Swapping side chains on a minibinder for a VOC domain protein

The target is a VOC domain-containing protein from Eggerthellaceae.

Target sequence: MYETIFNKWGPDQLSYTVKDIDAAVQEFYELFGAGPFLKMGPLHYESCTVRGEEADPEIVIALGMWGPMQVEFVQKTNDEAMLFDENGYGFNHVNVIVDNYDEAIAYLKEHGYEVGQEMHSSGKPIAYVDTMCGENIGHHIEIHEYNPVIDMTKKAREIWDGKSPWMDLQTVIAAMKES

Starting minibinder: MLIERLVDFVENDPDLNAGAFFSSDKDYIGIFLEFSESTYPLIIDPDSSDEEVVEQLKKVVKRMKENGYDEDLKELKDAFKNNGMEDLLEEIES

Predicted structure:
């Protein structure tokens, strides 16, 4: 079998940059039956650099399942930089969970891609790698070692009655404790 | 251990919109703290020392102060007091 660092872990999330997160959630709910969505924010990273310059973006996010994939909507709520400012609204990146952050970054750099944004959250590194400029990729790749919300969105989908595009975090957390 | 106290506190406080869960696949603890003005998702290694957990909480408090989230800071302090963690308040505010 062909092996790379990405072979064990594939994409687990599609992420969209949006102007109005409530409208985006409603649209995916109505069109695709995606959801329920868990809303979080406002959030800040512990640190953030965009194209080598320090920034402190504030975001609100919503996460929910669309079939086997998690969908994330990101709405920036202050004037600080994010890499996706270069690309506008819409589909922006996929998230890939890796076992070793430094190896994943080195691998992509060896293949000609640069890190466009670096962040830390809970002391863990996160990167957006600028694969958008790639001939055949056309989106960024988010690299980090953890996606704690994937289990939550899967549980939320499991217990969902389908009557609202939203579910609150407490409902999901309580349901996860019962498991 | 402080991580165990923190997990117990966030799981059992009736007034705090918070929770914790364990991911067996990646061996981490996810903690979500939702306050009136902001949200703090934390990823904590179960092997974290007390000092490492304190540092994460200091970052939460630092962010609240930097953004003027005074109601959130009050909510956090009240939760610590109500759950027997008042001994840590002075440290995490430094």
């Amino acid at each position: 079998m062909y092996e790379t660092i990405f072979n064990k872990w594939g994409p687990d999330q599609l992420s969209y940059t949006v102007k109005d997160i409530d409208a985006a959630v409603q649209e995916f709910y109505e069109l695709f039956g995606a959801g329920p969505f868990l809303k979080m924010g406002p959030l800040h990273y512990e640190s953030c650099t965009v194209r080598g310059e320090e920034a402190d973006p504030e975001i609100v996010i919503a996460l929910g399942m669309w079939g086997p994939m998690q969908v994330e909507f990101v709405q920036k709520t202050n004037d600080e930089a994010m890499l996706f400012d270069e690309n506008g609204y819409g589909f922006n990146h996929v998230n890939v969970i890796v076992d070793n952050y430094d190896e994943a970054i080195a691998y992509l750099k060896e293949h000609g891609y640069e890190v466009g944004q670096e962040m830390h959250s809970s002391g863990k590194p996160i990167a957006y790698v600028d694969t958008m400029c790639g001939e055949n990729i056309g989106h960024h790749i988010e690299i980090h070692e953890y996606n704690p919300v994937i289990d939550m969105t899967k549980k939320a989908r499991e217990i969902w009655d389908g009557k609202s595009p939203w579910m609150d975090l407490q409902t999901v957390i309580a349901a996860m404790k019962e498991s | 251990m402080l991580i165990e106290r923190l997990v117990d506190f966030v799981e059992n406080d009736p007034d705090l919109n918070a929770g914790a869960f364990f991911s067996s696949d990646k061996d981490y603890i996810g903690i979500f703290l939702e306050f009136s003005e902001s949200t703090y998702p934390l990823i904590i290694d179960p092997d974290s020392s007390d000092e490492e957990v304190v540092e994460q909480l200091k970052k939460v408090v630092k962010r609240m102060k930097e953004n003027g989230y005074d109601e959130d800071l009050k909510e956090l302090k009240d939760a610590f007091k109500n759950n027997g963690m008042e001994d840590l308040l002075e440290e995490i505010e430094s």

Every structure and outcome here is computed, and none rests on a binding measurement.

Q: Binder E34, on strand 2, grazes target L169. Does swapping E to R at position 34 affect binding?

A: It seems to: predicted binding weakens, and the binder has no reliable placement. So faint a contact doesn't explain why. The starting design remains the running best.

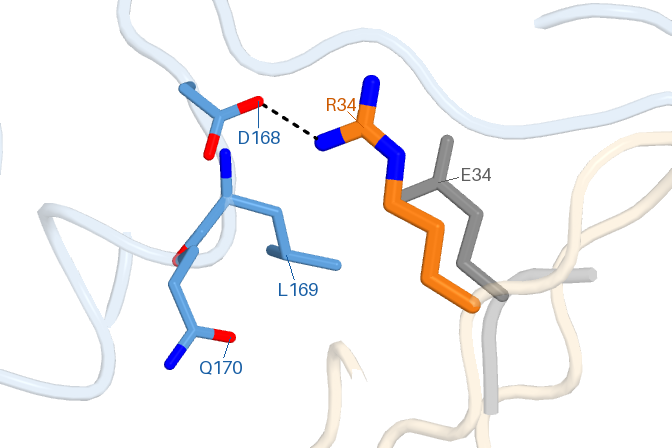
E to R at position 34 near target L169, with the old side chain gray, the new one orange and target residues blue. Each close-up shows one of several predicted models, with close polar atoms joined by dashes; the discussion ignores those that don't recur across predictions.

Q: Binder E11, on helix 1, rests against target K177 with a backbone hydrogen bond, and loop residue S38 brushes target P42. Could E to G at position 11 and S to M at position 38 give a tighter hold?

A: No, the predicted hold is looser, with no dependable pose, so both are dropped. Glycine may loosen the helix, but either swap could be responsible.

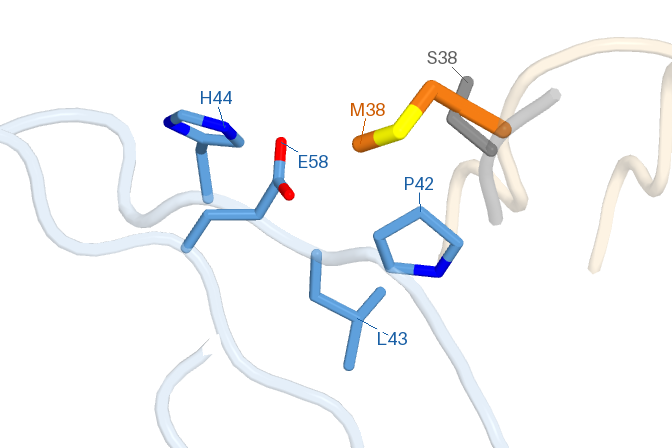
S to M at position 38, with target P42, L43 and H44.

Q: Binder R63, on helix 2, touches target H44, hydrogen bonds to target Y45's backbone and forms a salt bridge with target D56. Does R to H at position 63 disrupt association?

A: Yes, predicted association suffers, the placement is uncertain and arginine stays. Shorter, mostly neutral histidine probably gives up this design's only link to target D56.

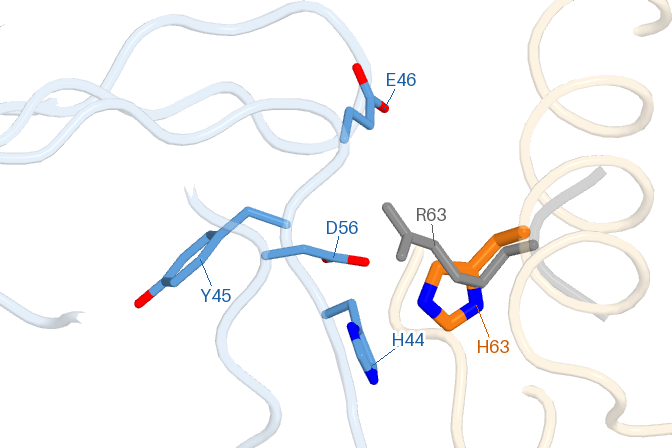
R to H at position 63, with target H44, Y45 and D56.

Q: Binder E11 meets target K177, loop residue Y28 lies against target Y146 and P148, and F32 on strand 2 contacts target M40, V149 and M152. Do E to M at position 11, Y to W at position 28 and F to L at position 32 weaken the interaction?

A: Yes, the modelled interaction weakens, and none is kept. Without a trustworthy pose, the cause is unclear.

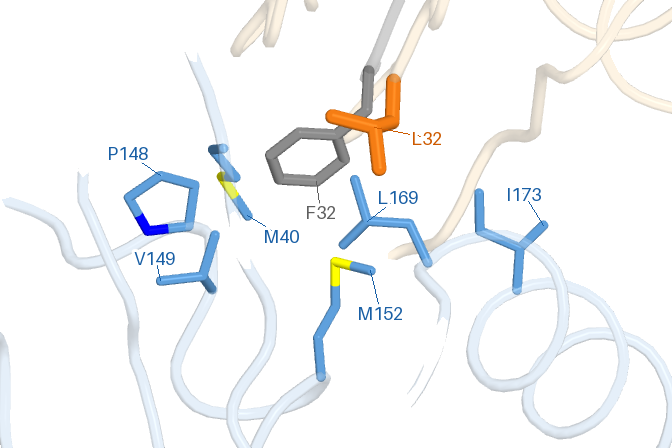
F to L at position 32, with target M40, V149 and M152.

Q: Binder A20, on strand 1, skims target I173, S38 brushes target P42, and loop residue D45 forms a salt bridge with target K124. Is binding preserved, improved or reduced after A to G at position 20, S to M at position 38 and D to N at position 45?

A: Reduced, in a prediction with no clear placement, so all are discarded. Losing the charge pair or making the strand more flexible could contribute.

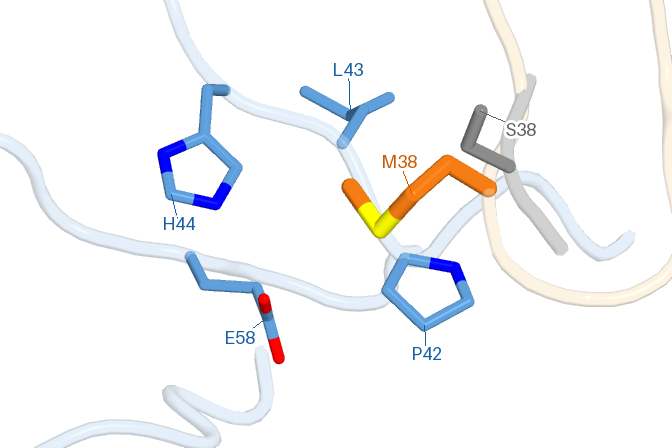
S to M at position 38, with target P42, H44 and E58.

Q: Binder T39, on strand 3, hydrogen bonds to target G41's backbone and pairs backbone to backbone with target P42. Does T to E at position 39 affect binding?

A: It seems to: predicted binding weakens, no convincing pose emerges and threonine stays. Glutamate probably fits poorly so close to the target's backbone, and it lacks threonine's hydrogen-donating hydroxyl.

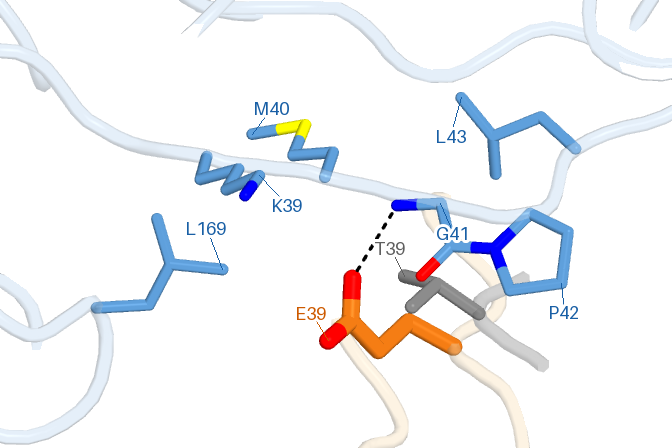
T to E at position 39, with target G41 and P42.

Q: Binder E66, on helix 2, has no lasting target contact. Could E to K at position 66 give a tighter hold?

A: Yes, the predicted hold tightens, making this the running best. K66 forms a salt bridge with target D56, so matching that acid with a positive charge is the likely gain. Binder I173-facing F32 also gains contact with that target residue, while binder R63 loses its bond to target Y45.

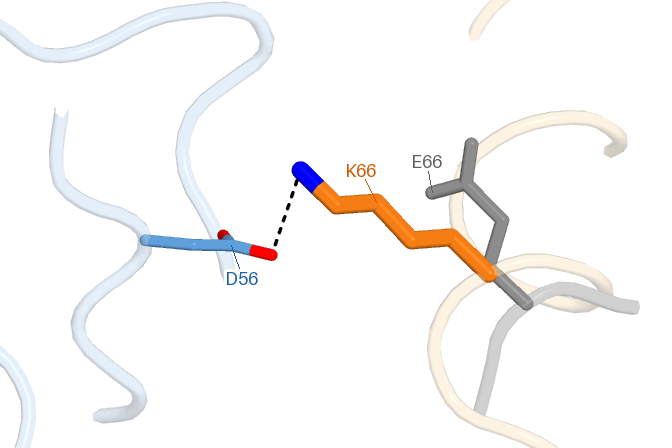
E to K at position 66, with target D56.

Q: Binder loop residue N17 touches and hydrogen bonds to target Q170. Binder I43, on strand 3, contacts target Y146 and P148 and bonds through its backbone to target S122. Do N to D at position 17 and I to T at position 43 disrupt association?

A: No, predicted association improves, and both carry forward. T43 keeps the same contacts, D17 only grazes target Q170, and binder R63 regains its bond to target Y45. These changes don't clearly explain the gain.

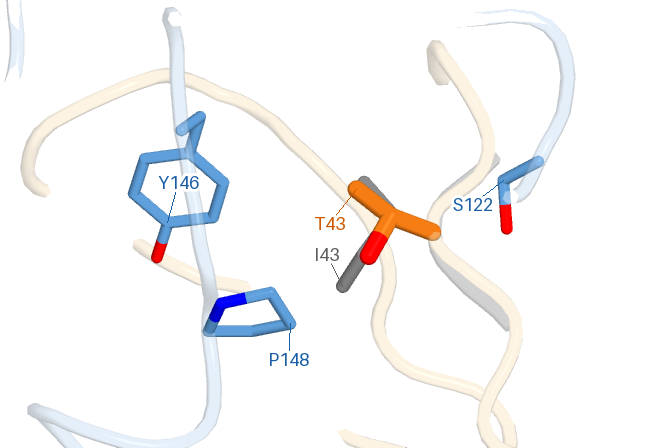
I to T at position 43, with target S122, Y146 and P148.

Q: Binder R63 engages target H44, Y45 and D56. Its neighbors N67 and Y69 hydrogen bond to target H44 and E58, respectively. Do R to I at position 63, N to H at position 67 and Y to F at position 69 weaken the interaction?

A: No, the modelled interaction tightens, and all three join the running best. Each new side chain nestles against target H44, while I63 also touches target E46 and H67 hydrogen bonds to target D56. Enclosing the histidine ring may outweigh the lost polar bonds, especially with binder K66 now supplying the positive charge.

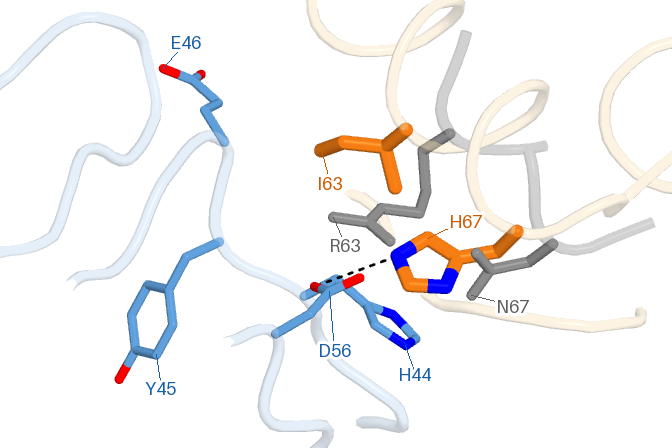
R to I at position 63 and N to H at position 67, with target H44, E46 and D56.

Q: On helix 2, binder Q56 touches target S122 and bonds to its backbone, while H67 engages target H44 and D56. Is binding preserved, improved or reduced after Q to E at position 56 and H to N at position 67?

A: Predicted binding is reduced, and neither is kept. Binder E56 bonds to target S122 but sits near target E46, where like charges may repel. Binder N67 bonds to target H44 but loses target D56, another possible cost.

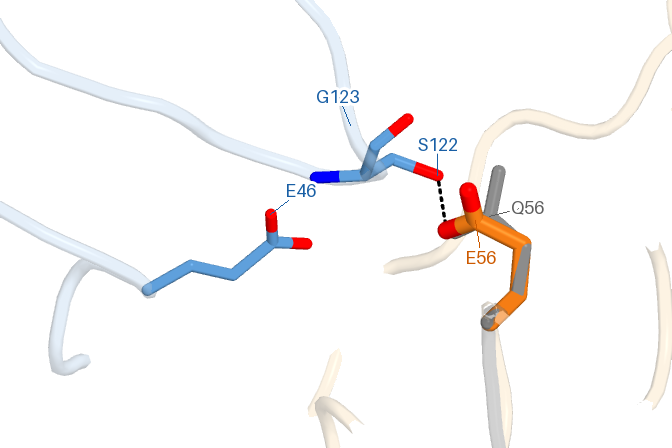
Q to E at position 56, with target E46 and S122.

Q: Binder loop residue S23 brushes target D151, and K66 pairs with target D56. Do S to K at position 23 and K to E at position 66 affect binding?

A: They seem to: predicted binding weakens sharply, and both are dropped. Neither new residue finds a steady partner, and binder S24 and Y28 lose hydrogen bonds to target D151 and N147, respectively. Undoing the helpful salt bridge probably accounts for part of the loss.

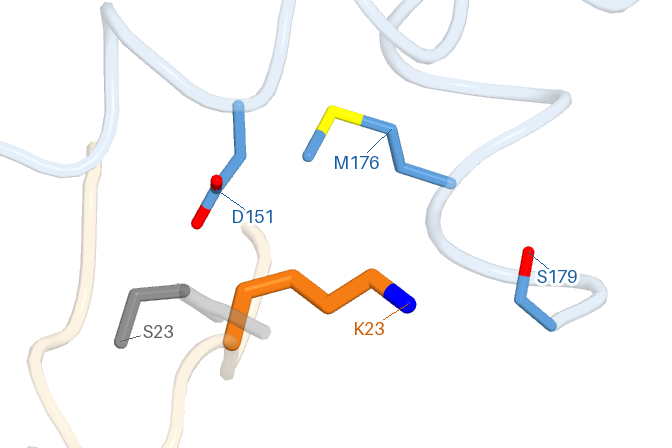
S to K at position 23, with target D151.

Q: Binder F21, on strand 1, contacts target M152 and M176, loop residue E37 grazes target P42, and K59 on helix 2 lies along target E46 and G123. Could F to M at position 21, E to Q at position 37 and K to V at position 59 give a tighter hold?

A: No, the predicted hold is much looser, so none stays. M21 and Q37 keep the same partners, while V59 loses target G123. Methionine may fill the greasy patch less well than a ring, though no swap is isolated.

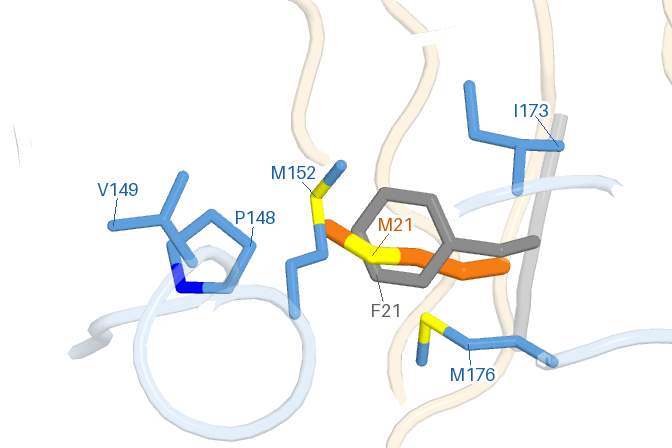
F to M at position 21, with target M152 and M176.

Q: Binder I3, on helix 1, has no steady target contact, loop residue S24 hydrogen bonds to target D151, and F32 touches target M40, M152 and L169. Do I to L at position 3, S to P at position 24 and F to I at position 32 disrupt association?

A: No, predicted association improves, and this becomes the running best. L3 still has no partner, P24 leans on target D151, and I32 meets target M152 and I173. Binder F21 and E34 gain contact with target P148 and L169, respectively, though binder Y28 and S38 lose hydrogen bonds. A stiffer loop or a better hydrophobic fit may help.

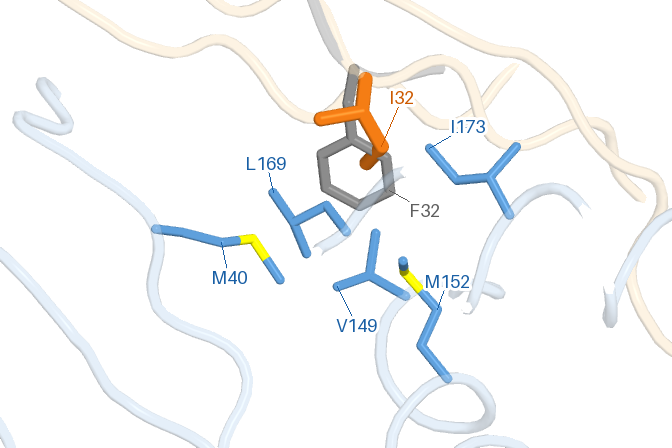
F to I at position 32, with target M152, L169 and I173.

Q: Binder E34 rests on target L169, while T43 touches target P148 and bonds through its backbone to target S122. Do E to P at position 34 and T to V at position 43 weaken the interaction?

A: Yes, the modelled interaction weakens greatly, and both are discarded. V43 keeps its contacts, but P34 loses target L169, and binder I32 and I63 slip from target I173 and H44, respectively. Proline lacks a backbone NH and may distort the strand, though valine could share the blame.

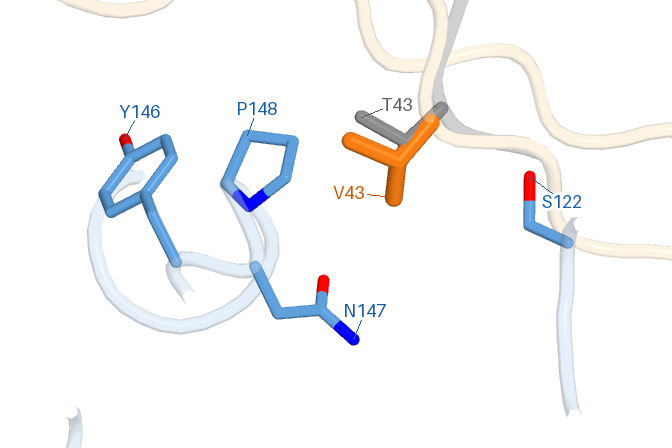
T to V at position 43, with target S122 and P148.

Q: Binder P41, on strand 3, touches target L43. Is binding preserved, improved or reduced after P to I at position 41?

A: Predicted binding is preserved, and the running best keeps proline. I41 adds contacts with target M40, P148 and V149, plus a backbone bond to target S122. Binder I32 and T43 lose target I173 and P148, respectively, perhaps cancelling the benefit.

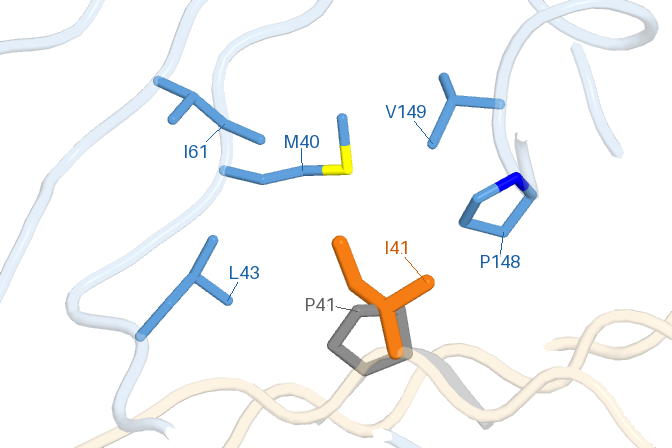
P to I at position 41, with target M40, L43, P148 and V149.

Q: Binder E11 lies against target K177, and P24 against target D151. Do E to N at position 11 and P to K at position 24 affect binding?

A: They don't appear to: predicted binding is similar, and neither carries forward. N11 adds hydrogen bonds to target K177, and K24 bonds through its backbone to target D151. Losses elsewhere, including binder F21's contact with target P148, may offset them.

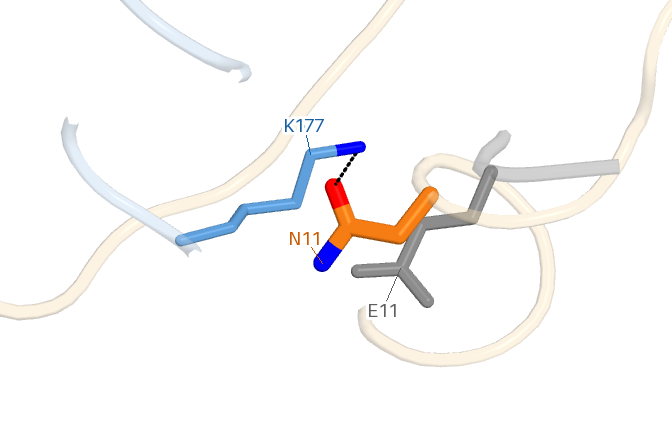
E to N at position 11, with target K177.

Q: Binder E11 touches target K177, and S38 skims target P42. Could E to N at position 11 and S to A at position 38 give a tighter hold?

A: Yes, the predicted hold is tighter, and both join the running best. N11 hydrogen bonds to target K177, while A38 only brushes target P42 and H44. The bond may help, but it also appeared in the previous variant without a gain, so its partner swap seems to matter.

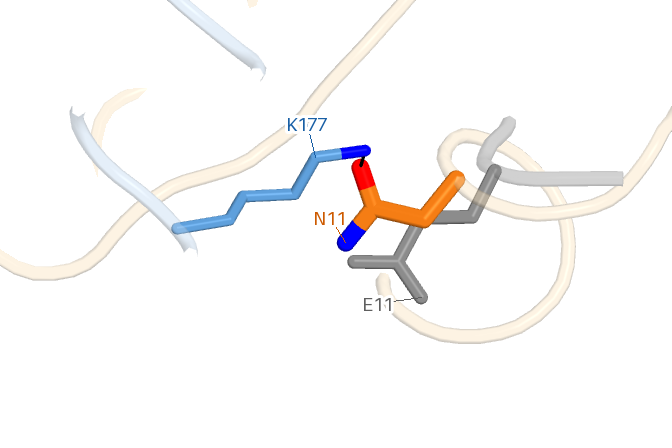
E to N at position 11, with target K177.

Q: Binder V10, on helix 1, has no lasting target contact, and K59 touches target E46 and G123. Do V to A at position 10 and K to N at position 59 disrupt association?

A: No, predicted association is essentially unaffected, and the running best stands. A10 has no partner either. N59 keeps target E46 but loses G123, and binder A18 gains a backbone bond to target Q170. Lysine appears replaceable here.

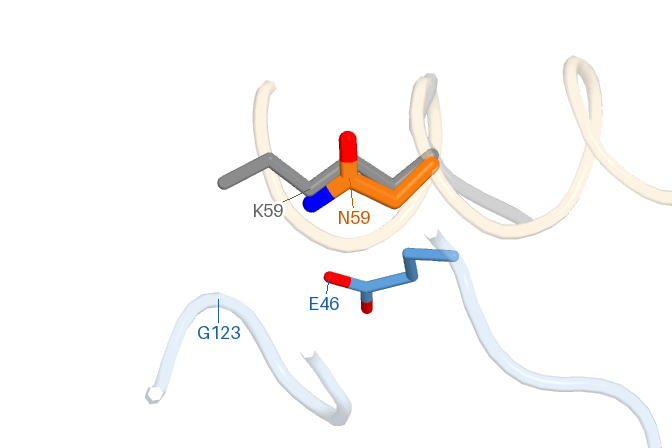
K to N at position 59, with target E46 and G123.

The overall best is the variant that introduced N11 with A38. It has a confidently modelled interface and is predicted to bind far better than the start.

Final sequence: MLLERLVDFVNNDPDLDAGAFFSPDKDYIGIILEFSEATYPLTIDPDSSDEEVVEQLKKVVKIMKKHGFDEDLKELKDAFKNNGMEDLLEEIES

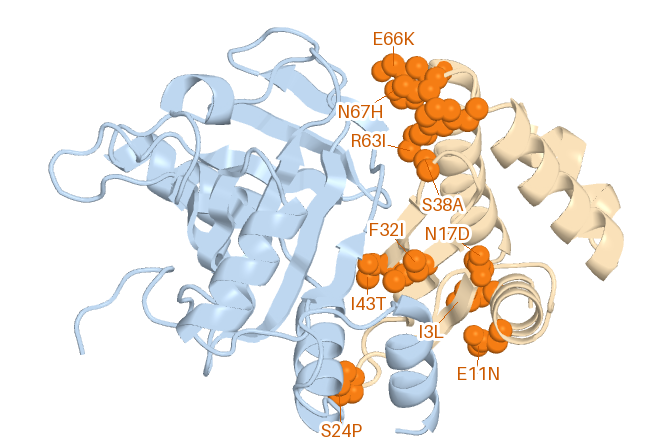
The final complex, with the target pale blue, the binder pale orange and side chains that differ from the start as orange spheres.

The predictions favor a positive charge at binder position 66, facing target D56, the only gain traced to a single swap. Beside it, they favor nonpolar or ring-shaped side chains around target H44, supplied together by binder I63, H67 and F69. Binder F21 and I32 provide hydrophobic cover for target M152 and I173, flanked by binder P24, Y28 and E34 against target D151, Y146 and L169, respectively.

The favored polar contacts come from uncharged side chains: binder T39 at the backbone of target G41 and P42, binder T43 and Q56 at target S122, and binder N11 at target K177. Positions 41 and 59 tolerate some change.

The predictions argue against glutamate at binder positions 39 and 66 and, in the starting design, arginine at 34 or histidine at 63. Glutamate at 56, proline at 34 and methionine at 21 or 38 are also suspect, though they appear only alongside other swaps. Extra contacts alone do not guarantee better predicted binding, since a gain at one position can come with losses nearby.